The target is a peptidase from Varibaculum. Its binding site spans helices and neighbouring loops, where exposed hydrophobic side chains lie among glutamates and arginine. The binder is an antibody Fv.

Target sequence: MIPAWKTRRENFDQLVVDLATQAARKHEVVNRIEFGVEDIPPSDPADWESPHAVLGRLFPADKSGKLATRIVVYRLPIQWRCRSAEEIAQAVKAVLAEHLSTEIGCLPEEVFPGYF

Starting design: VH: QVQLVQSGAEVKKPGASVKVSCKASGYTSTRHNIHWVRQAPGQGLEWMGYIAPKYGATKYAQNFQDRVTMTRDTSISTAYMELSRLRSDDTAVYYCARKELLYSFSAGFDYWGQGTTVTVSS VL: DIVMSQSPSSLSASVGDRVTITCKSSQSLTGLFWDEANRAWYQQKPGKSPKLLIYWLDERESGVPDRFSGSGSGTDFTLTISSLQPEDFATYYCQQGGYDITFGQGTKLEIK

Modelled complex:
Amino acid sequence: MIPAWKTRRENFDQLVVDLATQAARKHEVVNRIEFGVEDIPPSDPADWESPHAVLGRLFPADKSGKLATRIVVYRLPIQWRCRSAEEIAQAVKAVLAEHLSTEIGCLPEEVFPGYF
Amino acid sequence: QVQLVQSGAEVKKPGASVKVSCKASGYTSTRHNIHWVRQAPGQGLEWMGYIAPKYGATKYAQNFQDRVTMTRDTSISTAYMELSRLRSDDTAVYYCARKELLYSFSAGFDYWGQGTTVTVSS
Amino acid sequence: DIVMSQSPSSLSASVGDRVTITCKSSQSLTGLFWDEANRAWYQQKPGKSPKLLIYWLDERESGVPDRFSGSGSGTDFTLTISSLQPEDFATYYCQQGGYDITFGQGTKLEIK
Repeated sequence: MIPAWKTRRENFDQLVVDLATQAARKHEVVNRIEFGVEDIPPSDPADWESPHAVLGRLFPADKSGKLATRIVVYRLPIQWRCRSAEEIAQAVKAVLAEHLSTEIGCLPEEVFPGYF
Repeated sequence: QVQLVQSGAEVKKPGASVKVSCKASGYTSTRHNIHWVRQAPGQGLEWMGYIAPKYGATKYAQNFQDRVTMTRDTSISTAYMELSRLRSDDTAVYYCARKELLYSFSAGFDYWGQGTTVTVSS
Repeated sequence: DIVMSQSPSSLSASVGDRVTITCKSSQSLTGLFWDEANRAWYQQKPGKSPKLLIYWLDERESGVPDRFSGSGSGTDFTLTISSLQPEDFATYYCQQGGYDITFGQGTKLEIK
């Protein structure tokens, strides 16, 4: 049976999965990170968060070990600023590179070369 | 309230080293990169490099690569920039500045330290 | 490395004037989302640290008056002050880049 056409949301989710998988091949620690996609960021940013341009958020693992480190990418803010699928991919790469580099302890260009 | 407080002014002789500190408060200091920018008298801003404070990854501007070292002590939320083999043209105000990465990769330097004047004279 | 060319280097203007400051990169940027996301403008007054005005090409930082606006495309981006106020006399710097940062040379804005 031929699969149904993917929605814009499904395509965005698959992009995040594909990029996270690519990063995990180079950096084993990425296998211990959970990735999520949500449509919009929470309306109540933490005191230390910028109130503008929130494209992703890192949630640290809890000390008990019950919750893994999680990176959430916010779909609608990215799609609102982007004019093509290529621009969306570049934006998602940038968001992931910045958060992953913090967890890996490397430079963002070492996560996804050619975007910095 | 976010604050970056730098160490005090320094007077150095050519050939010496200087180490400037930048203490962060009002946020979790391991969540933002700290950049170092200097400004010679009457001149523009010159980027020197940055440190990602959680694990200490660094990137240096090419003209400083062989003379600059950036470090941090996460237990006291403090970043350091050390410039060695000082010359008279290293006389400048040295700033630390925060770049927001974890929640917006596009933010500029939203908070700056007050600056540290380093004077290099014989 | 990218070289940023900021113009004019100095400008004399009166309160109420419209002022435009331009930065140009030495390389043709693709105009991709990432290039626009890494453009910013700063204001600096004598003896003070720089203050962020505009990030992401055209987003105003919190507390920045709406007379300040950013725009641009391709290799060029601009800061516009629509009606100059006495407190706006300062030096202005553009920035390009996210990790490998380049600043423009600065524009000193003086009262006529």

Residues are numbered sequentially along each chain, not by an antibody scheme. Every structure and outcome here is a computational prediction, with nothing measured in the laboratory. Each design is compared with its parent, the best design so far.

## VH L102I + VL G31D

With VH L102I + VL G31D, predicted binding is essentially unchanged, and the parent stays. In CDR-H3, L102 rests against target H99, which the beta-branched isoleucine only grazes. Neither glycine nor aspartate at VL 31, in CDR-L1, makes a lasting contact. Close packing on H99 therefore seems dispensable.

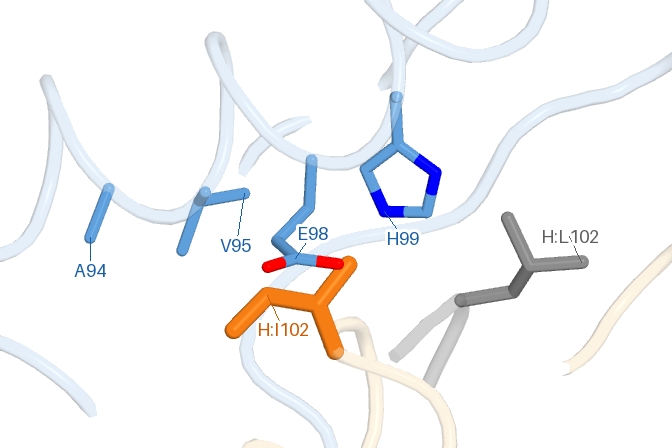
VH L102I, with the old side chain in gray, the new in orange, and target A94, V95, E98 and H99 in blue. Each close-up shows one of several predicted models, with close polar atoms joined by dashes; a bond that most other predictions lack is treated as absent in the text.

## VH Y50N

The VH Y50N design is predicted to bind worse and is dropped. This CDR-H2 tyrosine lies against target L107. A short, polar asparagine probably covers the leucine less well, although the variant cannot be placed reliably enough to confirm it.

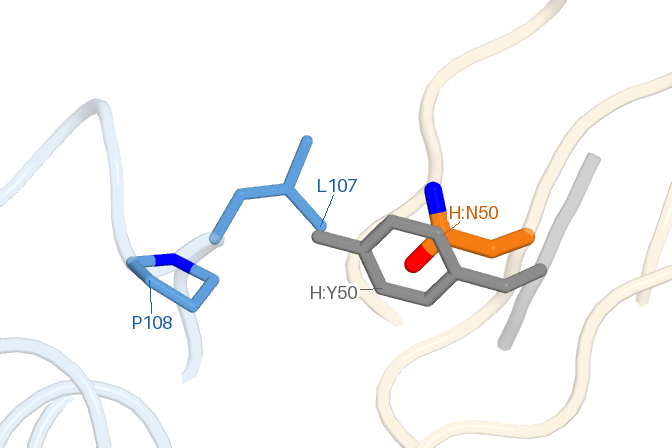
VH Y50N beside target L107 and P108.

## VH T58W

VH T58W gives weaker predicted binding and is not kept. The CDR-H2 threonine only brushes target L107, so there is little contact to lose. Tryptophan's bulk may disturb the loop, but its placement is uncertain and the contacts do not explain the decline.

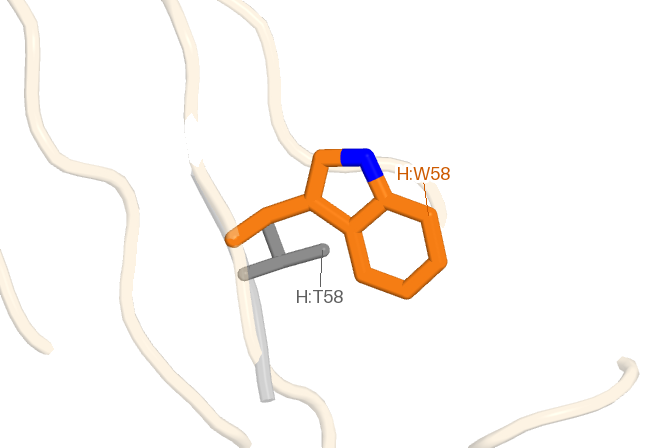
VH T58W, with no target residue near enough to draw.

## VL F33Y + D58L

Predicted binding is far weaker with VL F33Y + D58L, so the parent stays. F33 in CDR-L1 packs against target C82, E87 and A91, while D58 in CDR-L2 forms a salt bridge with target R81. Tyrosine adds a hydroxyl that may be costly to bury, and leucine removes the charge. With no dependable model of the complex, either could be responsible.

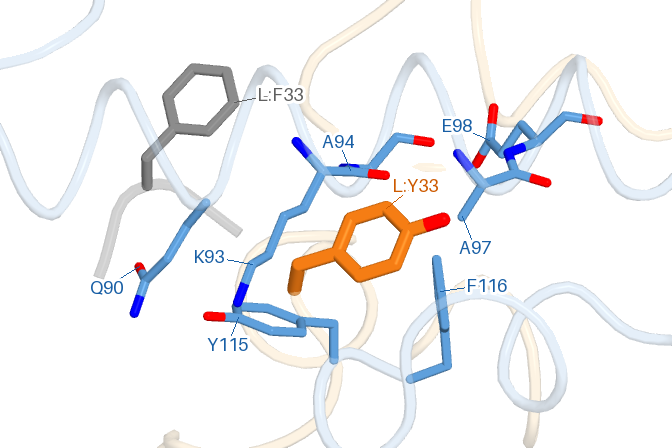
VL F33Y overlaid on the parent's pose, near target Q90, A94, E98 and F116.

## VL Y55W + R60Y

The VL Y55W + R60Y design is predicted to bind much worse and is discarded. Framework Y55 skims target H52 and A53, and R60 in CDR-L2 has no regular partner on the target. The new rings might distort CDR-L2, which engages target R81, but the binding mode is unresolved and the old contacts offer no explanation.

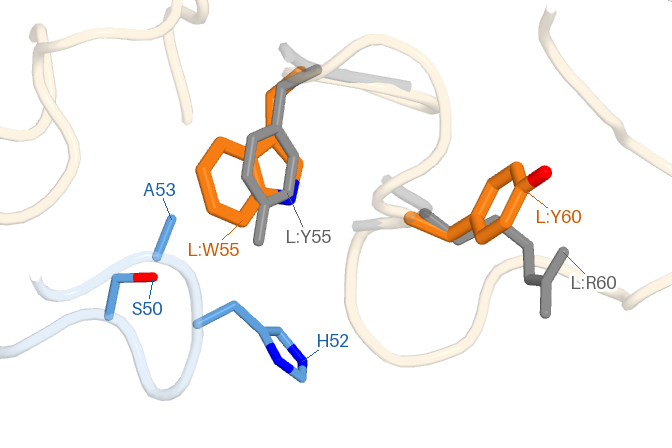
VL Y55W + R60Y overlaid on the parent's pose, with target S50, H52 and A53.

## VH K99F + L101I

VH K99F + L101I makes predicted binding much weaker, and neither edit is kept. Both CDR-H3 residues meet target E98 in the parent, the lysine lightly and the leucine more closely. Losing a positive charge near the glutamate could be unfavorable, as could altered branching at 101, but no reliable geometry emerges to show which.

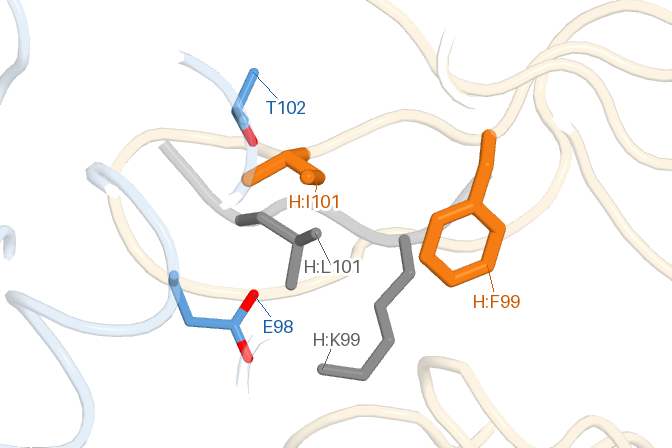
VH K99F + L101I near target E98 and T102.

## VL Y99R

With VL Y99R, the design is predicted to bind worse, so tyrosine remains. This CDR-L3 residue hydrogen-bonds to target E98 and packs against E98, P108 and F116. Arginine's contacts cannot be assigned confidently. Its charge might suit the glutamate, but apparently does not make up for the lost tyrosine.

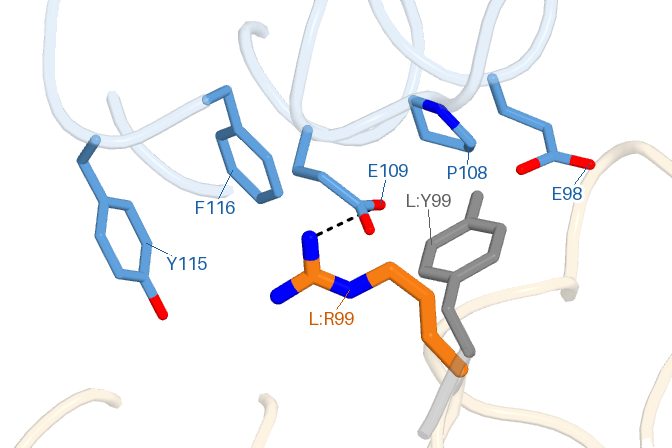
VL Y99R among target E98, P108, E109, Y115 and F116.

## VH A57V

VH A57V gives stronger predicted binding, and this design becomes the parent. Alanine at this CDR-H2 position reaches only target C106, whereas valine spans G105, C106 and L107. The added methyl groups plausibly cover this loop better, outweighing the loss of contact between VH Y50 and L107.

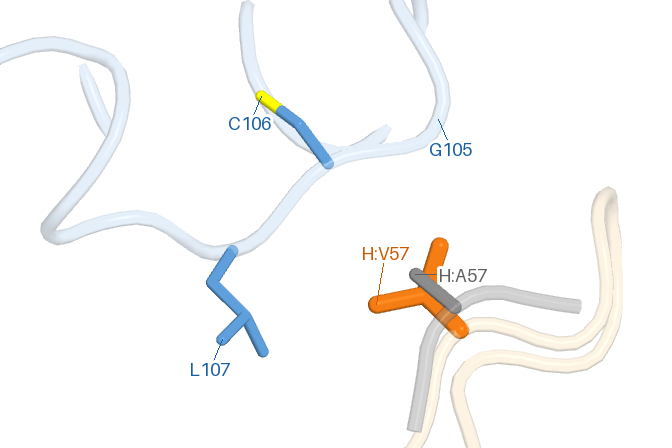
VH A57V against target G105, C106 and L107.

## VH V57M + L101R

The VH V57M + L101R design is predicted to bind far worse and is set aside. It replaces the compact valine on target G105–L107 with a long, flexible chain, and the leucine on target E98 with a larger, charged one. Either might fit poorly, despite arginine's complementary charge, but the modelled complex is too uncertain to tell.

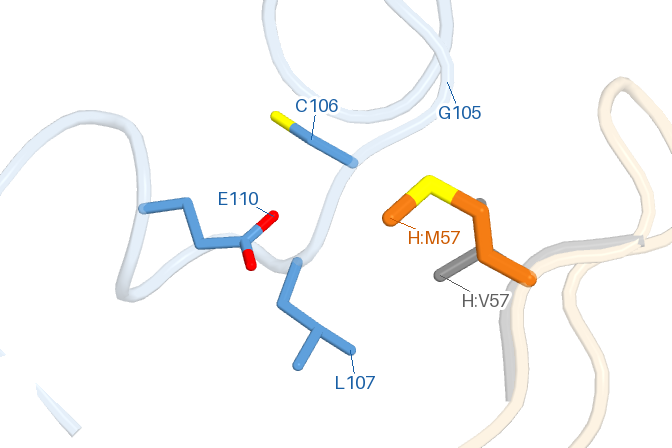
VH V57M overlaid on the parent's pose, with target G105, C106, L107 and E110.

## VH T58S + VL E36D

VH T58S + VL E36D leaves predicted binding about level, and the parent stays. Serine grazes target L107 just as threonine does. In CDR-L1, the shorter aspartate loses the salt bridge that E36 makes with target R83, suggesting that this ion pair contributes little.

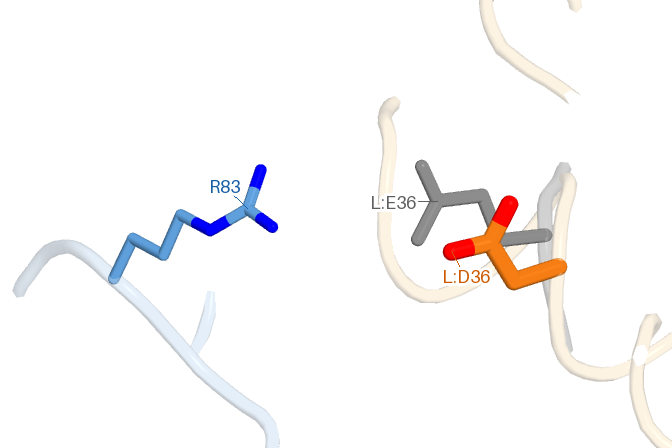
VL E36D with target R83.

## VL G31N + W34L

With VL G31N + W34L, the design is predicted to bind better, and both edits pass into the new parent. Where glycine hardly reaches target Q90, asparagine packs against it and hydrogen-bonds to its backbone. Leucine keeps tryptophan's contacts with target A94 and F116 but gives up Y115.

Nearby, VL T30 gains a hydrogen bond to the backbone of F116, and the VL L32 backbone gains one to Q90. VH K59 also picks up packing on target L107. CDR-L1 thus appears to settle more snugly, though neither edit can be credited alone.

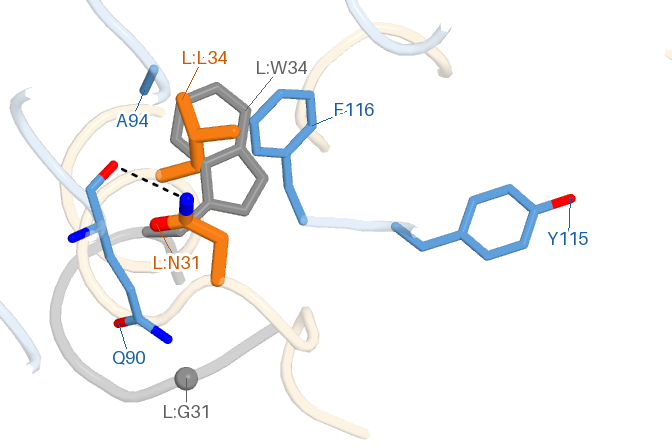
VL G31N + W34L with target Q90, A94, Y115 and F116.

## VH Y103D + VL F33I

Predicted binding hardly moves with VH Y103D + VL F33I, and neither edit is adopted. In this parent, Y103 of CDR-H3 touches the target only loosely, whereas aspartate packs against target V54 and forms a salt bridge with R57. At VL 33, isoleucine keeps target L55 but trades C82, Q90 and A91 for R81, and VL T30 loses its hold on target F116. Gains and losses may cancel.

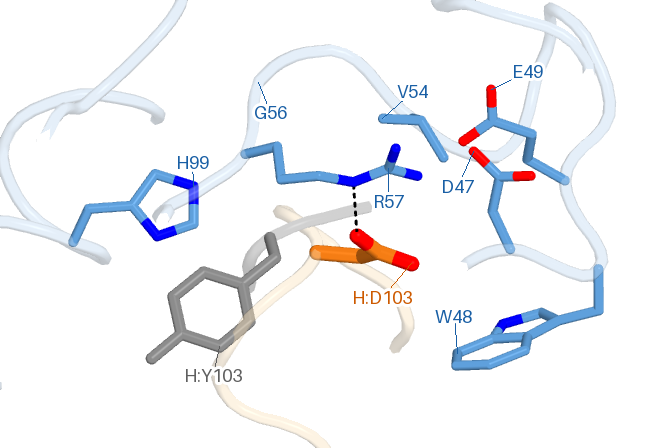
VH Y103D near target E49, V54, G56, R57 and H99.

## VH Y103T + VL Y99L

The VH Y103T + VL Y99L design is predicted to bind about as well as the parent, which stays. Threonine replaces tyrosine's loose contacts with a backbone-to-backbone hydrogen bond to target L55 and packing on G56 and H99. Leucine loses the hydrogen bond to target E98 but retains P108 and F116 and adds E109. Compared with Y99R, this suggests that nonpolar packing matters at VL 99, although T103 may be offsetting a loss.

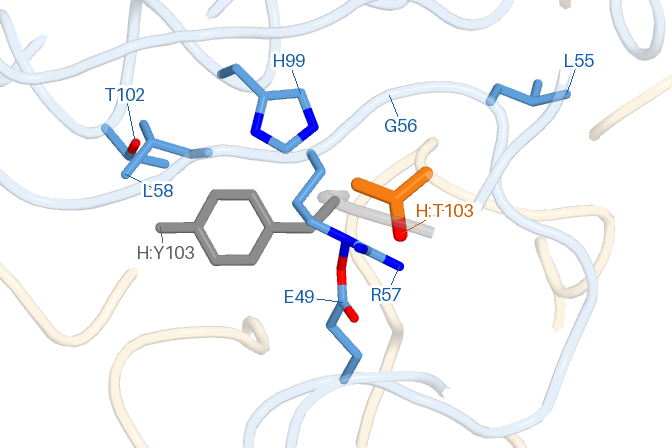
VH Y103T near target L55, G56, R57 and H99.

## VH F105L

VH F105L has no clear effect on predicted binding and is not carried forward. The CDR-H3 phenylalanine covers target A94, V95 and E98, and leucine still covers the first two. An aliphatic side chain appears sufficient for this hydrophobic patch, though new hydrogen bonds from VH E100 to target S50 and VL E61 to target H52 may help.

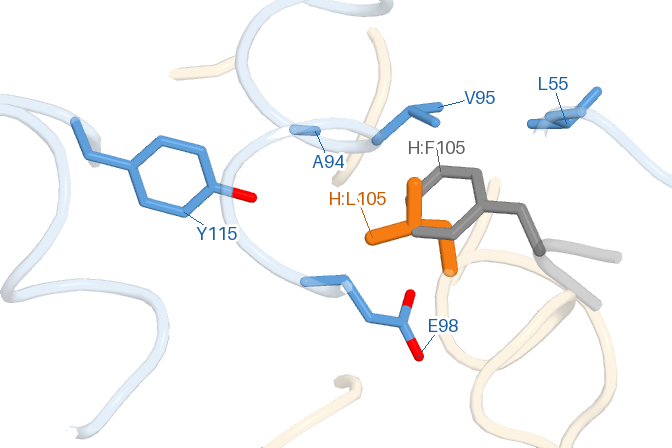
VH F105L with target L55, A94, V95, E98 and Y115.

## VH K54N + VL L34Y

VH K54N + VL L34Y gives far weaker predicted binding, so the parent stays. Asparagine cannot reproduce the salt bridge from CDR-H2 K54 to target E103, and tyrosine puts a polar-tipped ring where leucine meets target A94 and F116. The new contacts are undetermined. Earlier parents accommodate tryptophan at VL 34, so bulk alone is a doubtful explanation, and the lost charge may matter.

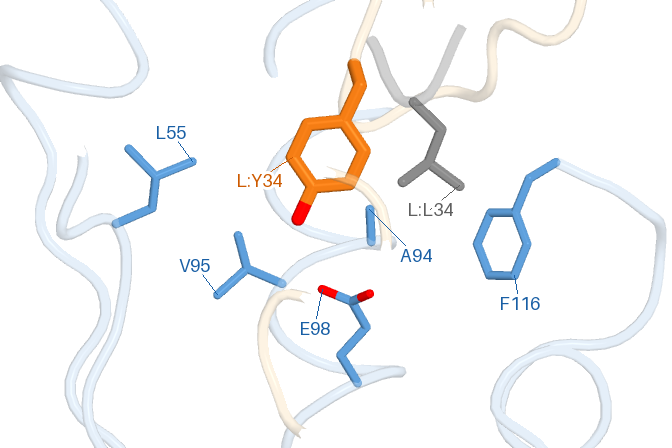
VL L34Y overlaid on the parent's pose, near target A94, V95, E98 and F116.

## VL L34V

With VL L34V, predicted binding is similar, and leucine is retained. The shorter valine no longer makes steady contact with target A94 or F116, and VL T30 also releases F116. The earlier gain may therefore owe more to N31, or to removing tryptophan, than to leucine's own packing.

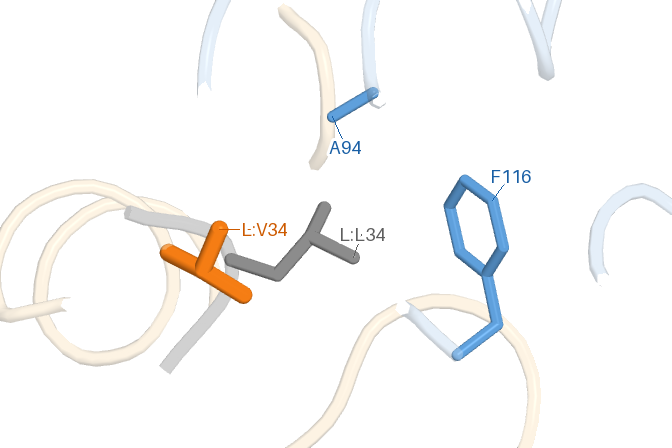
VL L34V with target A94 and F116.

## The resulting design

The best design overall carries VH A57V + VL G31N + VL W34L. It is predicted to bind far better than the starting design, with moderate confidence in the modelled interface.

Final sequence: VH: QVQLVQSGAEVKKPGASVKVSCKASGYTSTRHNIHWVRQAPGQGLEWMGYIAPKYGVTKYAQNFQDRVTMTRDTSISTAYMELSRLRSDDTAVYYCARKELLYSFSAGFDYWGQGTTVTVSS VL: DIVMSQSPSSLSASVGDRVTITCKSSQSLTNLFLDEANRAWYQQKPGKSPKLLIYWLDERESGVPDRFSGSGSGTDFTLTISSLQPEDFATYYCQQGGYDITFGQGTKLEIK

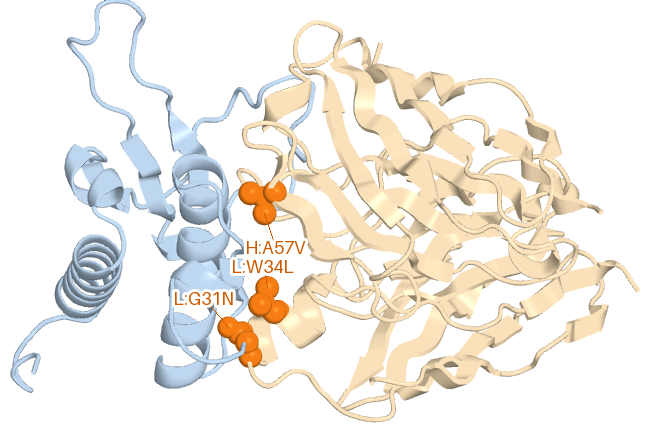
The final complex, with the target in pale blue, the binder in pale orange, and VH V57, VL N31 and VL L34 as orange spheres.

The predictions favor compact hydrophobic packing on the target's G105–L107 loop, with valine at VH 57 the best supported single edit. The helical patch at target A94 and V95 accepts phenylalanine or leucine at VH 105. In CDR-L1, the favored pairing is a hydrogen-bonding asparagine at VL 31, facing target Q90, with leucine or valine at VL 34. Largely nonpolar side chains suit VL 33 and VL 99, the latter against target P108 and F116.

Complementary charges surround this core: VH K54 and K59 face target E103 and E109, while VL D58 and E59 face target R81. The predictions favor keeping K54 and D58, although each is only removed alongside another edit. VH 102, VH 103 and VL 36 appear more tolerant.

The single edits to avoid are VH Y50N, VH T58W and VL Y99R. Paired edits also cast doubt on methionine at VH 57, tyrosine at VL 33 or 34, new aromatic residues at VL 55 and 60, and replacement of VH K99 or L101 beside target E98.